The site on this bacterial DUF427 domain-containing protein posed a mixed chemical problem. Tryptophan, tyrosine and proline rings lay among glutamates, many of them on loops. Rings favor burial against nonpolar side chains, whereas carboxylates are costly to take out of water unless they receive polar partners. A binder, here a nanobody, had to accommodate both.

Target sequence: MKATWNDIVLAESDDTVVVEGNHYFPPESLNKDYFKKSEHRTTCPWKGKAHYYDLVDNGNRAEDSAWYYPDPSDEASELKDHVAFYTSQVEVTE

Starting nanobody: QVQLVETGGGLVQPGGSLRLSCTASGFTFDDYYERWVRQAPGKGLEWLSGILSDGSYTTYADSVKGRFTISRDNAKNTLYLQMNSLQPDDTAVYFCAAFEFDLEGPPIYTGYTEYWGQGTQVTVSS

Structure prediction before any mutation:
């Protein structure tokens, strides 16, 4: 799987976990230079509290376009620190 | 409205197997997360396993990996827990529970309702 934004490969992995139709990329697969932590938070009843990234490339920014669970519930422990993307802004392809 | 009814509990010898069923009805939305939870005598709730309503994702607590299998029959709206290699420490009341999500949209859930069954007793004893 490959996540692309503004012709930049943000992540590429064969080891994504698919949950609720979203590909969750391993944290080691991220091109971290393009990710900036956001203060935005949401809560899933069974996964836990989601933290967000902005995507940043020079003058381009996509706010709150990626999320991850740094402290997931036990029920979602496989997803710890894995990153998923809003496909309205980030292209996720094989 | 939503009802979850567990069946299949009972007495089993150590090393034995048992299959629990949970029949669900009354969900308003197609998206929900179902799980099995148990409570041993004098102890708190222990989450065991979960499954998404479409069966695409399953997860297990370390304590039951390799012994228990969660599954779903969508045509019967029934959740199953196959329990193998049962030991006395597996003695508990076993509950079926679910989160029904109120909204479709981003992978963030802004509204949900939680439902519980009444439980079924599993006793592992010689």
């Amino acid at each position: 799987m490959k996540a692309t934004w503004n012709d930049i490969v943000l992540a590429e992995s064969d080891d994504t976990v698919v949950v609720e139709g979203n590909h969750y990329f391993p944290p080691e697969s991220l091109n971290k230079d393009y990710f900036k932590k956001s203060e935005h938070r949401t809560t899933c009843p069974w996964k836990g509290k989601a933290h967000y990234y902005d995507l940043v490339d020079n003058g381009n920014r996509a706010e709150d376009s990626a999320w991850y669970y740094p402290d997931p519930s036990d029920e979602a422990s496989e997803l710890k620190d894995h990153v998923a993307f809003y496909t309205s802004q980030v292209e996720v392809t094989e | 409205q939503v009802q979850l009814v567990e069946t299949g509990g009972g007495l089993v010898q150590p090393g034995g197997s048992l299959r629990l069923s949970c029949t669900a009805s009354g969900f308003t939305f197609d998206d929900y997360y179902e799980r099995w939870v148990r409570q041993a005598p004098g102890k708190g709730l222990e989450w065991l396993s979960g499954i998404l309503s479409d069966g695409s994702y399953t997860t297990y607590a370390d304590s039951v990996k390799g012994r228990f299998t969660i599954s779903r029959d969508n045509a019967k709206n029934t959740l199953y827990l196959q329990m193998n290699s049962l030991q006395p420490d597996d003695t508990a009341v076993y509950f079926c529970a679910a989160f029904e999500f109120d909204l479709e949209g981003p992978p963030i859930y802004t509204g949900y309702t939680e439902y519980w069954g009444q439980g079924t007793q599993v006793t592992v004893s010689s």

All structures and effects on binding described here were computed, and none was measured. Numbering runs sequentially along each chain and follows no antibody scheme.

In the starting model, binder residues Y33, L52, Y57, F99 and F101 surrounded target W46, and binder R35 formed a salt bridge with target E75. The binder's CDR3 loop also covered target P45 and reached target W67 and Y86. Each variant was compared with the parent sequence, meaning the best design up to that point.

## Variant 1: L52F, Y57M, F99M

Together, L52F, Y57M and F99M were inferior by the score. All the original side chains had touched target W46, and binder Y57 had also hydrogen-bonded to target E78, a bond methionine cannot replace. The variant could not be placed reliably, so its contacts and the mutation responsible remained unknown.

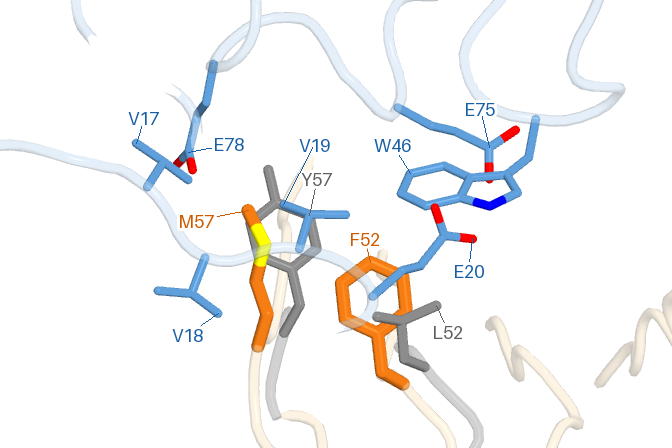
Y57M and L52F near target V19, E20, W46 and E78, with old side chains gray, new ones orange and target residues blue. Only one of the repeated predictions is pictured each time, with dashes for its possible hydrogen bonds; a bond that most other predictions lack is treated as absent in the text.

## Variant 2: P107V, I108M

The pair P107V and I108M was expected to help, and it entered the parent sequence. Valine kept the proline's contacts with target W67 and Y86, while methionine rested against target T42, which isoleucine had only grazed. Binder L103 also gained contact with target E20, and the backbone of binder P106 formed a hydrogen bond to target N22. Removing a proline's constraint may have let CDR3 settle more closely, although this variant did not separate the mutations.

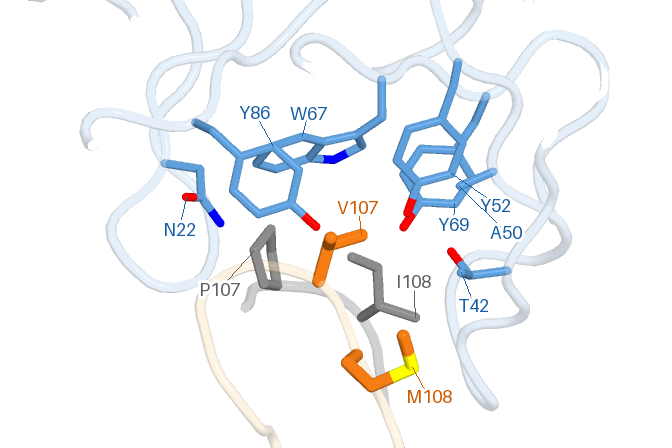
P107V and I108M beside target N22, T42, W67 and Y86.

## Variant 3: Y57R, F99Y, F101L

Combining Y57R, F99Y and F101L gave a far inferior score. In the parent, binder Y57 had bonded to target E78, and both phenylalanines had lain against target P45 and W46. No dependable pose emerged for the variant. A thinner aromatic cover around target W46 was a plausible cause, but no single mutation could be blamed.

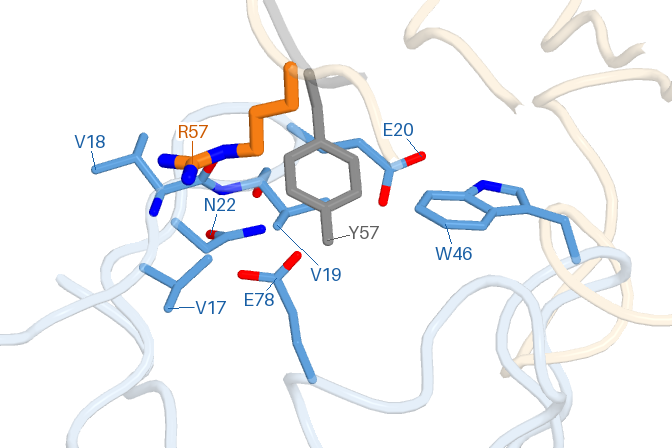
Y57R, laid onto the parent's pose, near target V19, W46 and E78.

## Variant 4: F101Y

F101Y alone was superior by the score and was carried forward. Like phenylalanine, the tyrosine packed against target P45 and W46, but it added hydrogen bonds to target E20 and W46. A hydroxyl can donate to a carboxylate and accept from an indole NH, so the gain probably came from satisfying polar groups without giving up ring packing.

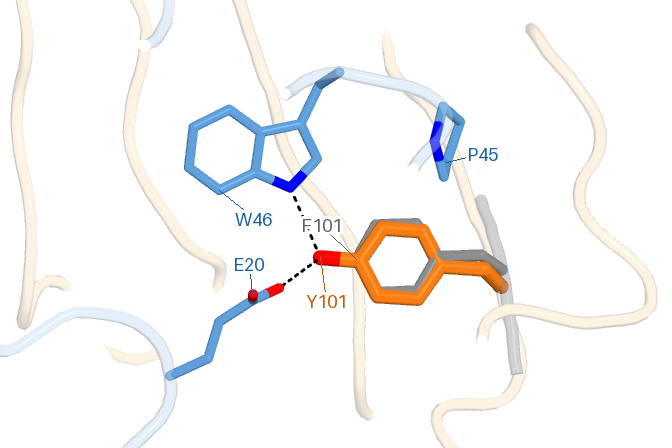
F101Y with target E20, P45 and W46.

## Variant 5: Y33I, Y101F, V107P

Y33I, joined by the reversions Y101F and V107P, was expected to hurt greatly. It removed the binder's ring at 33, which had touched target W46 and bonded to target E75. The reversions took away the hydroxyl facing target E20 and the valine beside target W67. Without a trustworthy model of the complex, these losses could not be weighed separately.

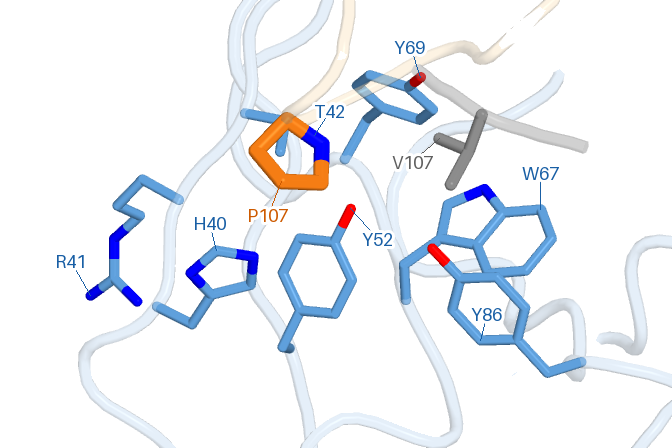
V107P, superimposed on the parent's pose, near target Y52, W67 and Y86.

## Variant 6: Y33W

By the score, Y33W was far inferior to the parent sequence. Tryptophan preserved this CDR1 position's packing against target W46 and E75 and its hydrogen bond to the latter, but the nanobody shifted. Binder Y101 lost target P45, binder M108 lost target T42, and the backbone bond to target N22 disappeared. In this background, the larger ring seemed to be accommodated at the expense of CDR3.

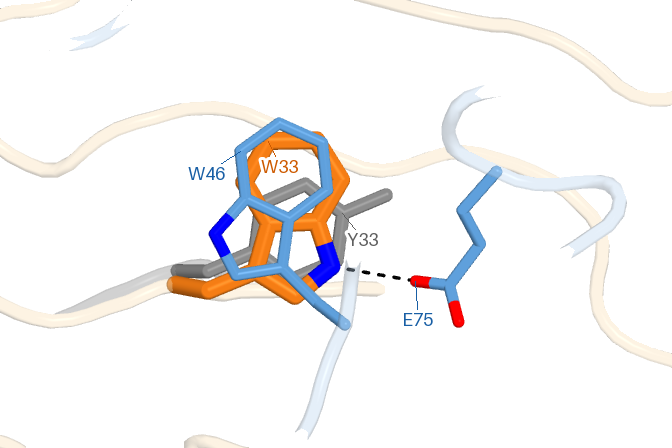
Y33W beside target W46 and E75.

## Variant 7: Y57V

The CDR2 mutation Y57V was expected to hurt severely. The tyrosine had lain against target V19 and W46 while hydrogen-bonding to E78 on a target helix. Valine is much shorter and has no polar group, so it probably could not span these partners, although its placement was too uncertain to confirm this.

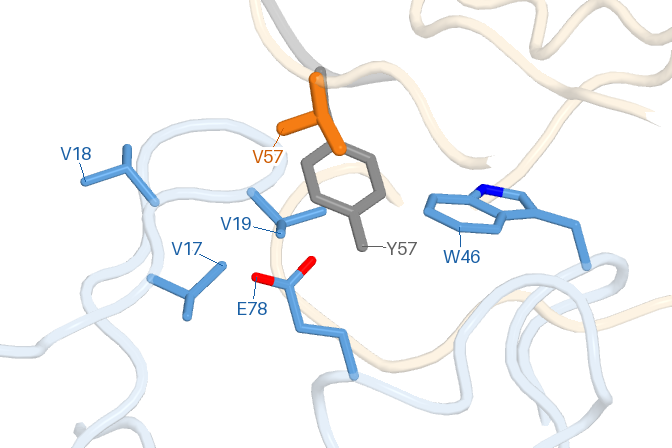
Y57V, overlaid on the parent's pose, with target V19, W46 and E78.

## Variant 8: V107P

On its own, the reversion V107P was inferior by the score. Valine had contacted target W67 and Y86, whereas proline met target A50, Y52 and W67. Neighboring binder P106 lost its bond to target N22 and its packing against target W67, and binder Y101 parted from target P45. This isolated valine's advantage and suggested that it lay partly in positioning the surrounding loop.

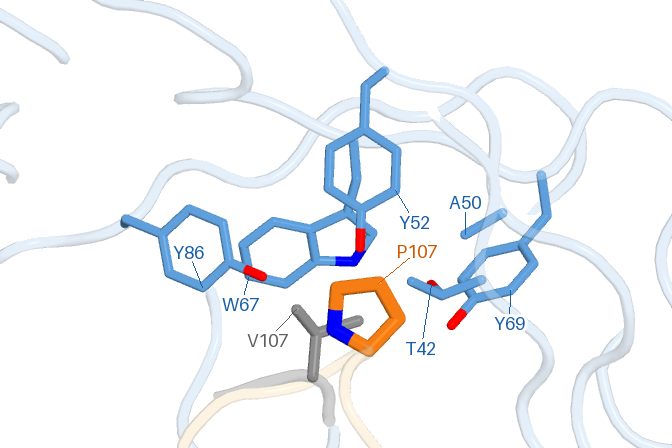
V107P among target A50, Y52, W67 and Y86.

## Variant 9: Y33W, M108I, Y112F

A variant carrying Y33W, M108I and Y112F was superior by the score and became the parent sequence. Binder W33 retained the tyrosine's contacts with target W46 and E75, hydrogen bond included, and binder F112 still covered target P45. Binder I108 gave up target T42 and only brushed target Y86, while framework W47 of the binder lost its hydrogen bond to target E75.

These contacts did not explain the gain. Since Y33W alone had scored so poorly, its effect apparently depended on binder position 108, 112 or both.

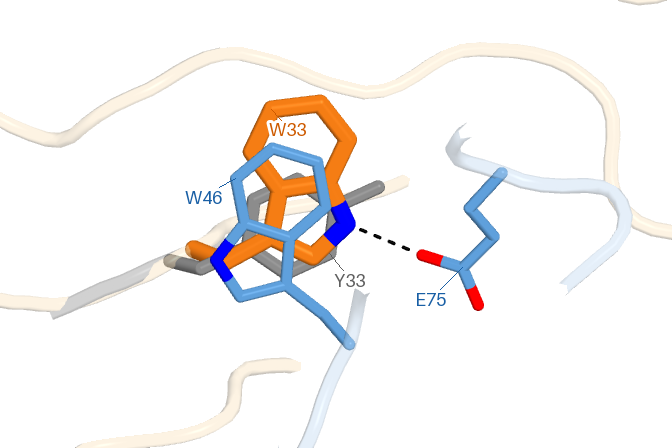
Y33W next to target W46 and E75.

## Variant 10: Y57R

Tested singly, Y57R was far inferior by the score. Arginine might seem a natural partner for target E78, but the tyrosine had both bonded to that residue and packed against target V19 and W46. No reliable pose was found, and the result suggested that opposite charge could not substitute for a rigid, well-fitted ring.

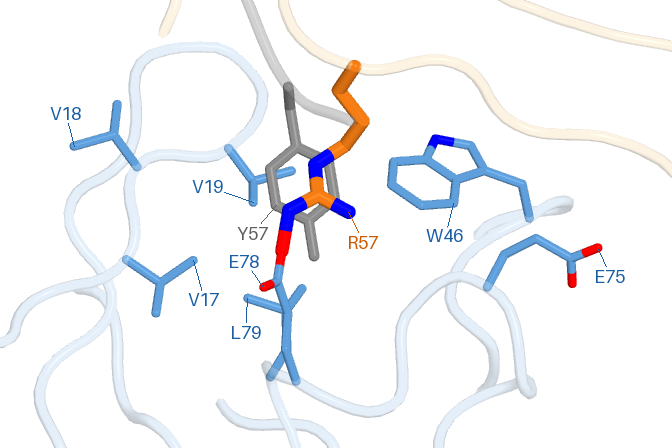
Y57R near target V19, W46, E75 and E78.

## Variant 11: W33M, L52H, Y57W

W33M, L52H and Y57W were together expected to hurt substantially. Each replaced a side chain touching target W46, and the new arrangement could not be modelled with confidence. Tryptophan kept binder position 57 aromatic but lacked the hydroxyl suited to target E78, and histidine made position 52 more polar. Either change, or the lost ring at 33, could have contributed.

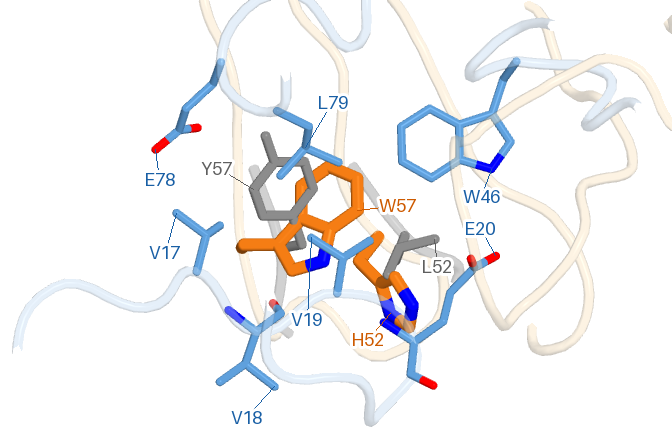
Y57W and L52H, placed on the parent's pose, near target V19, E20, W46 and E78.

## Variant 12: W33F, F99I, L103R

With W33F, F99I and L103R, the design was inferior by the score. Binder F33 still touched target W46 and E75 but had no donor for the glutamate. Binder I99 kept target P45 and lost target W46. Binder R103 stayed against target E20 and added a bond to its backbone, and binder T59 gained packing against target E75. These additions apparently failed to offset the losses.

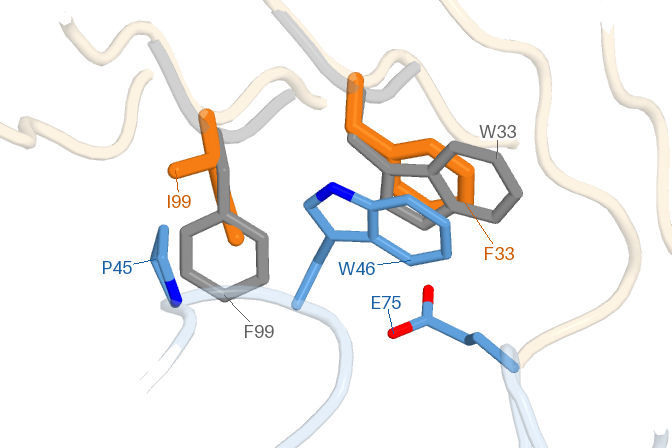
W33F and F99I with target P45, W46 and E75.

## Variant 13: Y101D, V107N, F112L

The CDR3 mutations Y101D, V107N and F112L were expected to hurt badly. They removed rings that had covered target P45 and put a polar amide where valine had met target W67 and Y86. Aspartate might also have been repelled by target E20, but no credible pose was available to check this.

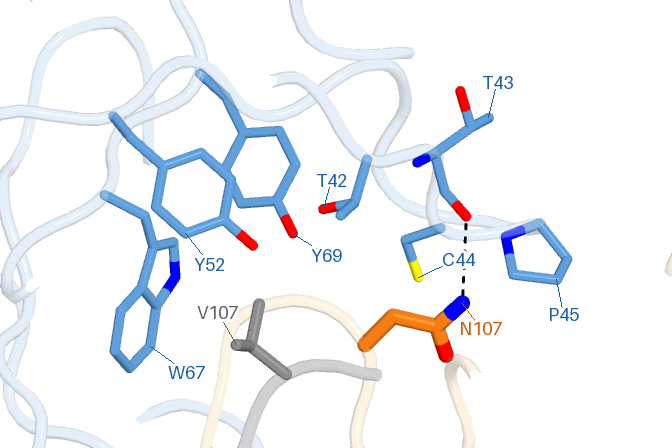
V107N near target T42, Y52, W67 and Y69.

## Variant 14: W33M, Y101W, V107T

The score placed W33M, Y101W and V107T, taken together, far below the parent sequence. Binder M33 and W101 kept their packing partners but lost the hydrogen bonds to target E75, E20 and W46. Binder T107 stayed against target W67 and bonded to target Y52 and Y86, and binder T59 gained packing against target E75. However, binder L52 lost target E20, binder F99 lost target W46, and the bond to target N22 vanished. New hydrogen bonds in one place did not appear to compensate for disruption elsewhere.

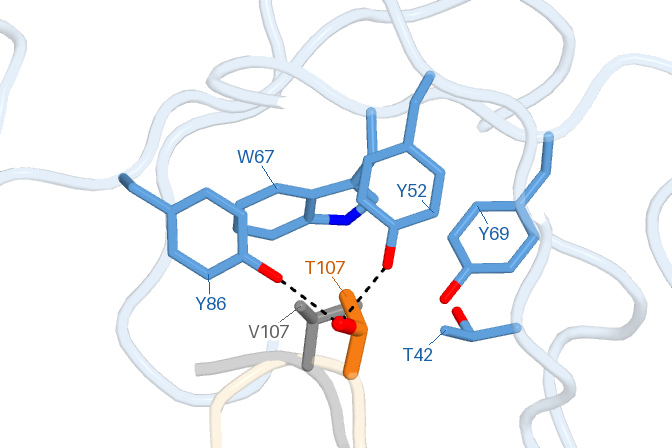
V107T beside target Y52, W67 and Y86.

## Variant 15: W33Y, Y101F, V107P

The reversions W33Y, Y101F and V107P were far inferior by the score. Binder Y33 made the same contacts as tryptophan, but binder F101 kept only its packing against target W46. Proline added target Y52 to the valine's partners, while binder P106 lost target Y86 and its bond to target N22. The contacts pointed toward the CDR3 changes, in agreement with variants 4 and 8.

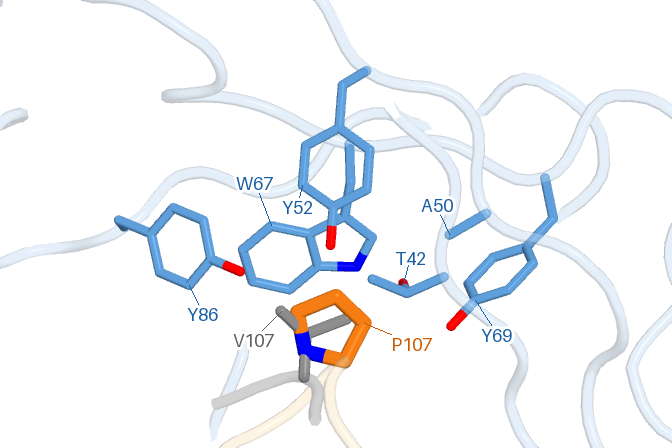
V107P with target T42, Y52, W67 and Y86.

## Variant 16: V107I

V107I was expected to hurt greatly. Isoleucine is only a methylene larger than the valine that had sat against target W67 and Y86, yet the variant had no convincing placement. A tight limit on size or shape was a possible explanation, though there were no contacts to confirm it.

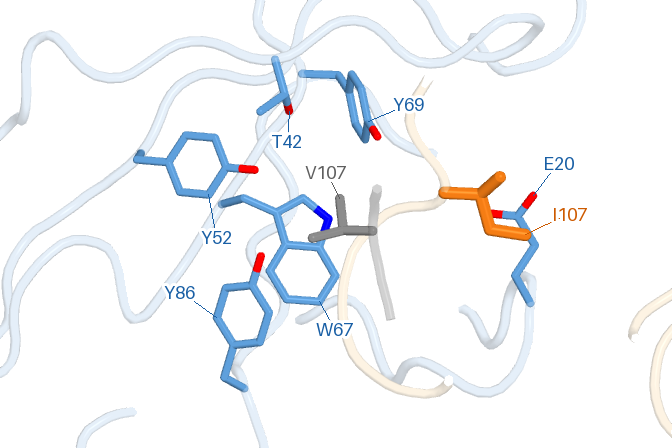
V107I near target Y52, W67, Y69 and Y86.

## The resulting design

Variant 9 was the best overall and far superior to the start by the score. It differed from the start by Y33W, F101Y, P107V and Y112F, and its interface was predicted with moderate confidence.

Final nanobody: QVQLVETGGGLVQPGGSLRLSCTASGFTFDDYWERWVRQAPGKGLEWLSGILSDGSYTTYADSVKGRFTISRDNAKNTLYLQMNSLQPDDTAVYFCAAFEYDLEGPVIYTGFTEYWGQGTQVTVSS

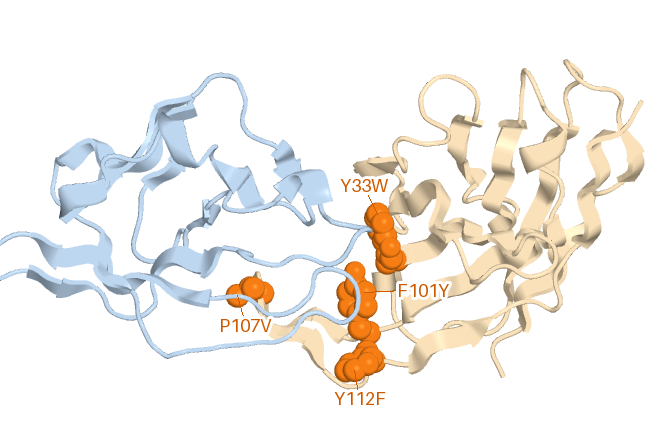
The whole final complex, with the target pale blue, the binder pale orange and side chains that differ from the start as orange spheres.

The predictions favored surrounding target W46 with rings that could also donate hydrogen bonds to nearby glutamates. Binder Y57 paired with target E78, binder Y101 with target E20, and binder W33 with target E75, which also formed a salt bridge with binder R35. Whether tryptophan or tyrosine suited position 33 appeared to depend on CDR3.

Around this core, the favored design kept binder L52 and F99 against target W46, and binder F99, Y109 and F112 over target P45, with that tyrosine also bonding to target E20 and K47. Against target W67 and Y86, the preferred residue at binder 107 was a small, nonpolar valine, accompanied by a backbone bond from binder P106 to target N22.

The clearest things to avoid in the binder, by these predictions, were valine or arginine at 57, loss of the hydroxyl at 101, and proline or isoleucine at 107. Combinations that stripped aromatic rings from around target P45 and W46 were also consistently disfavored.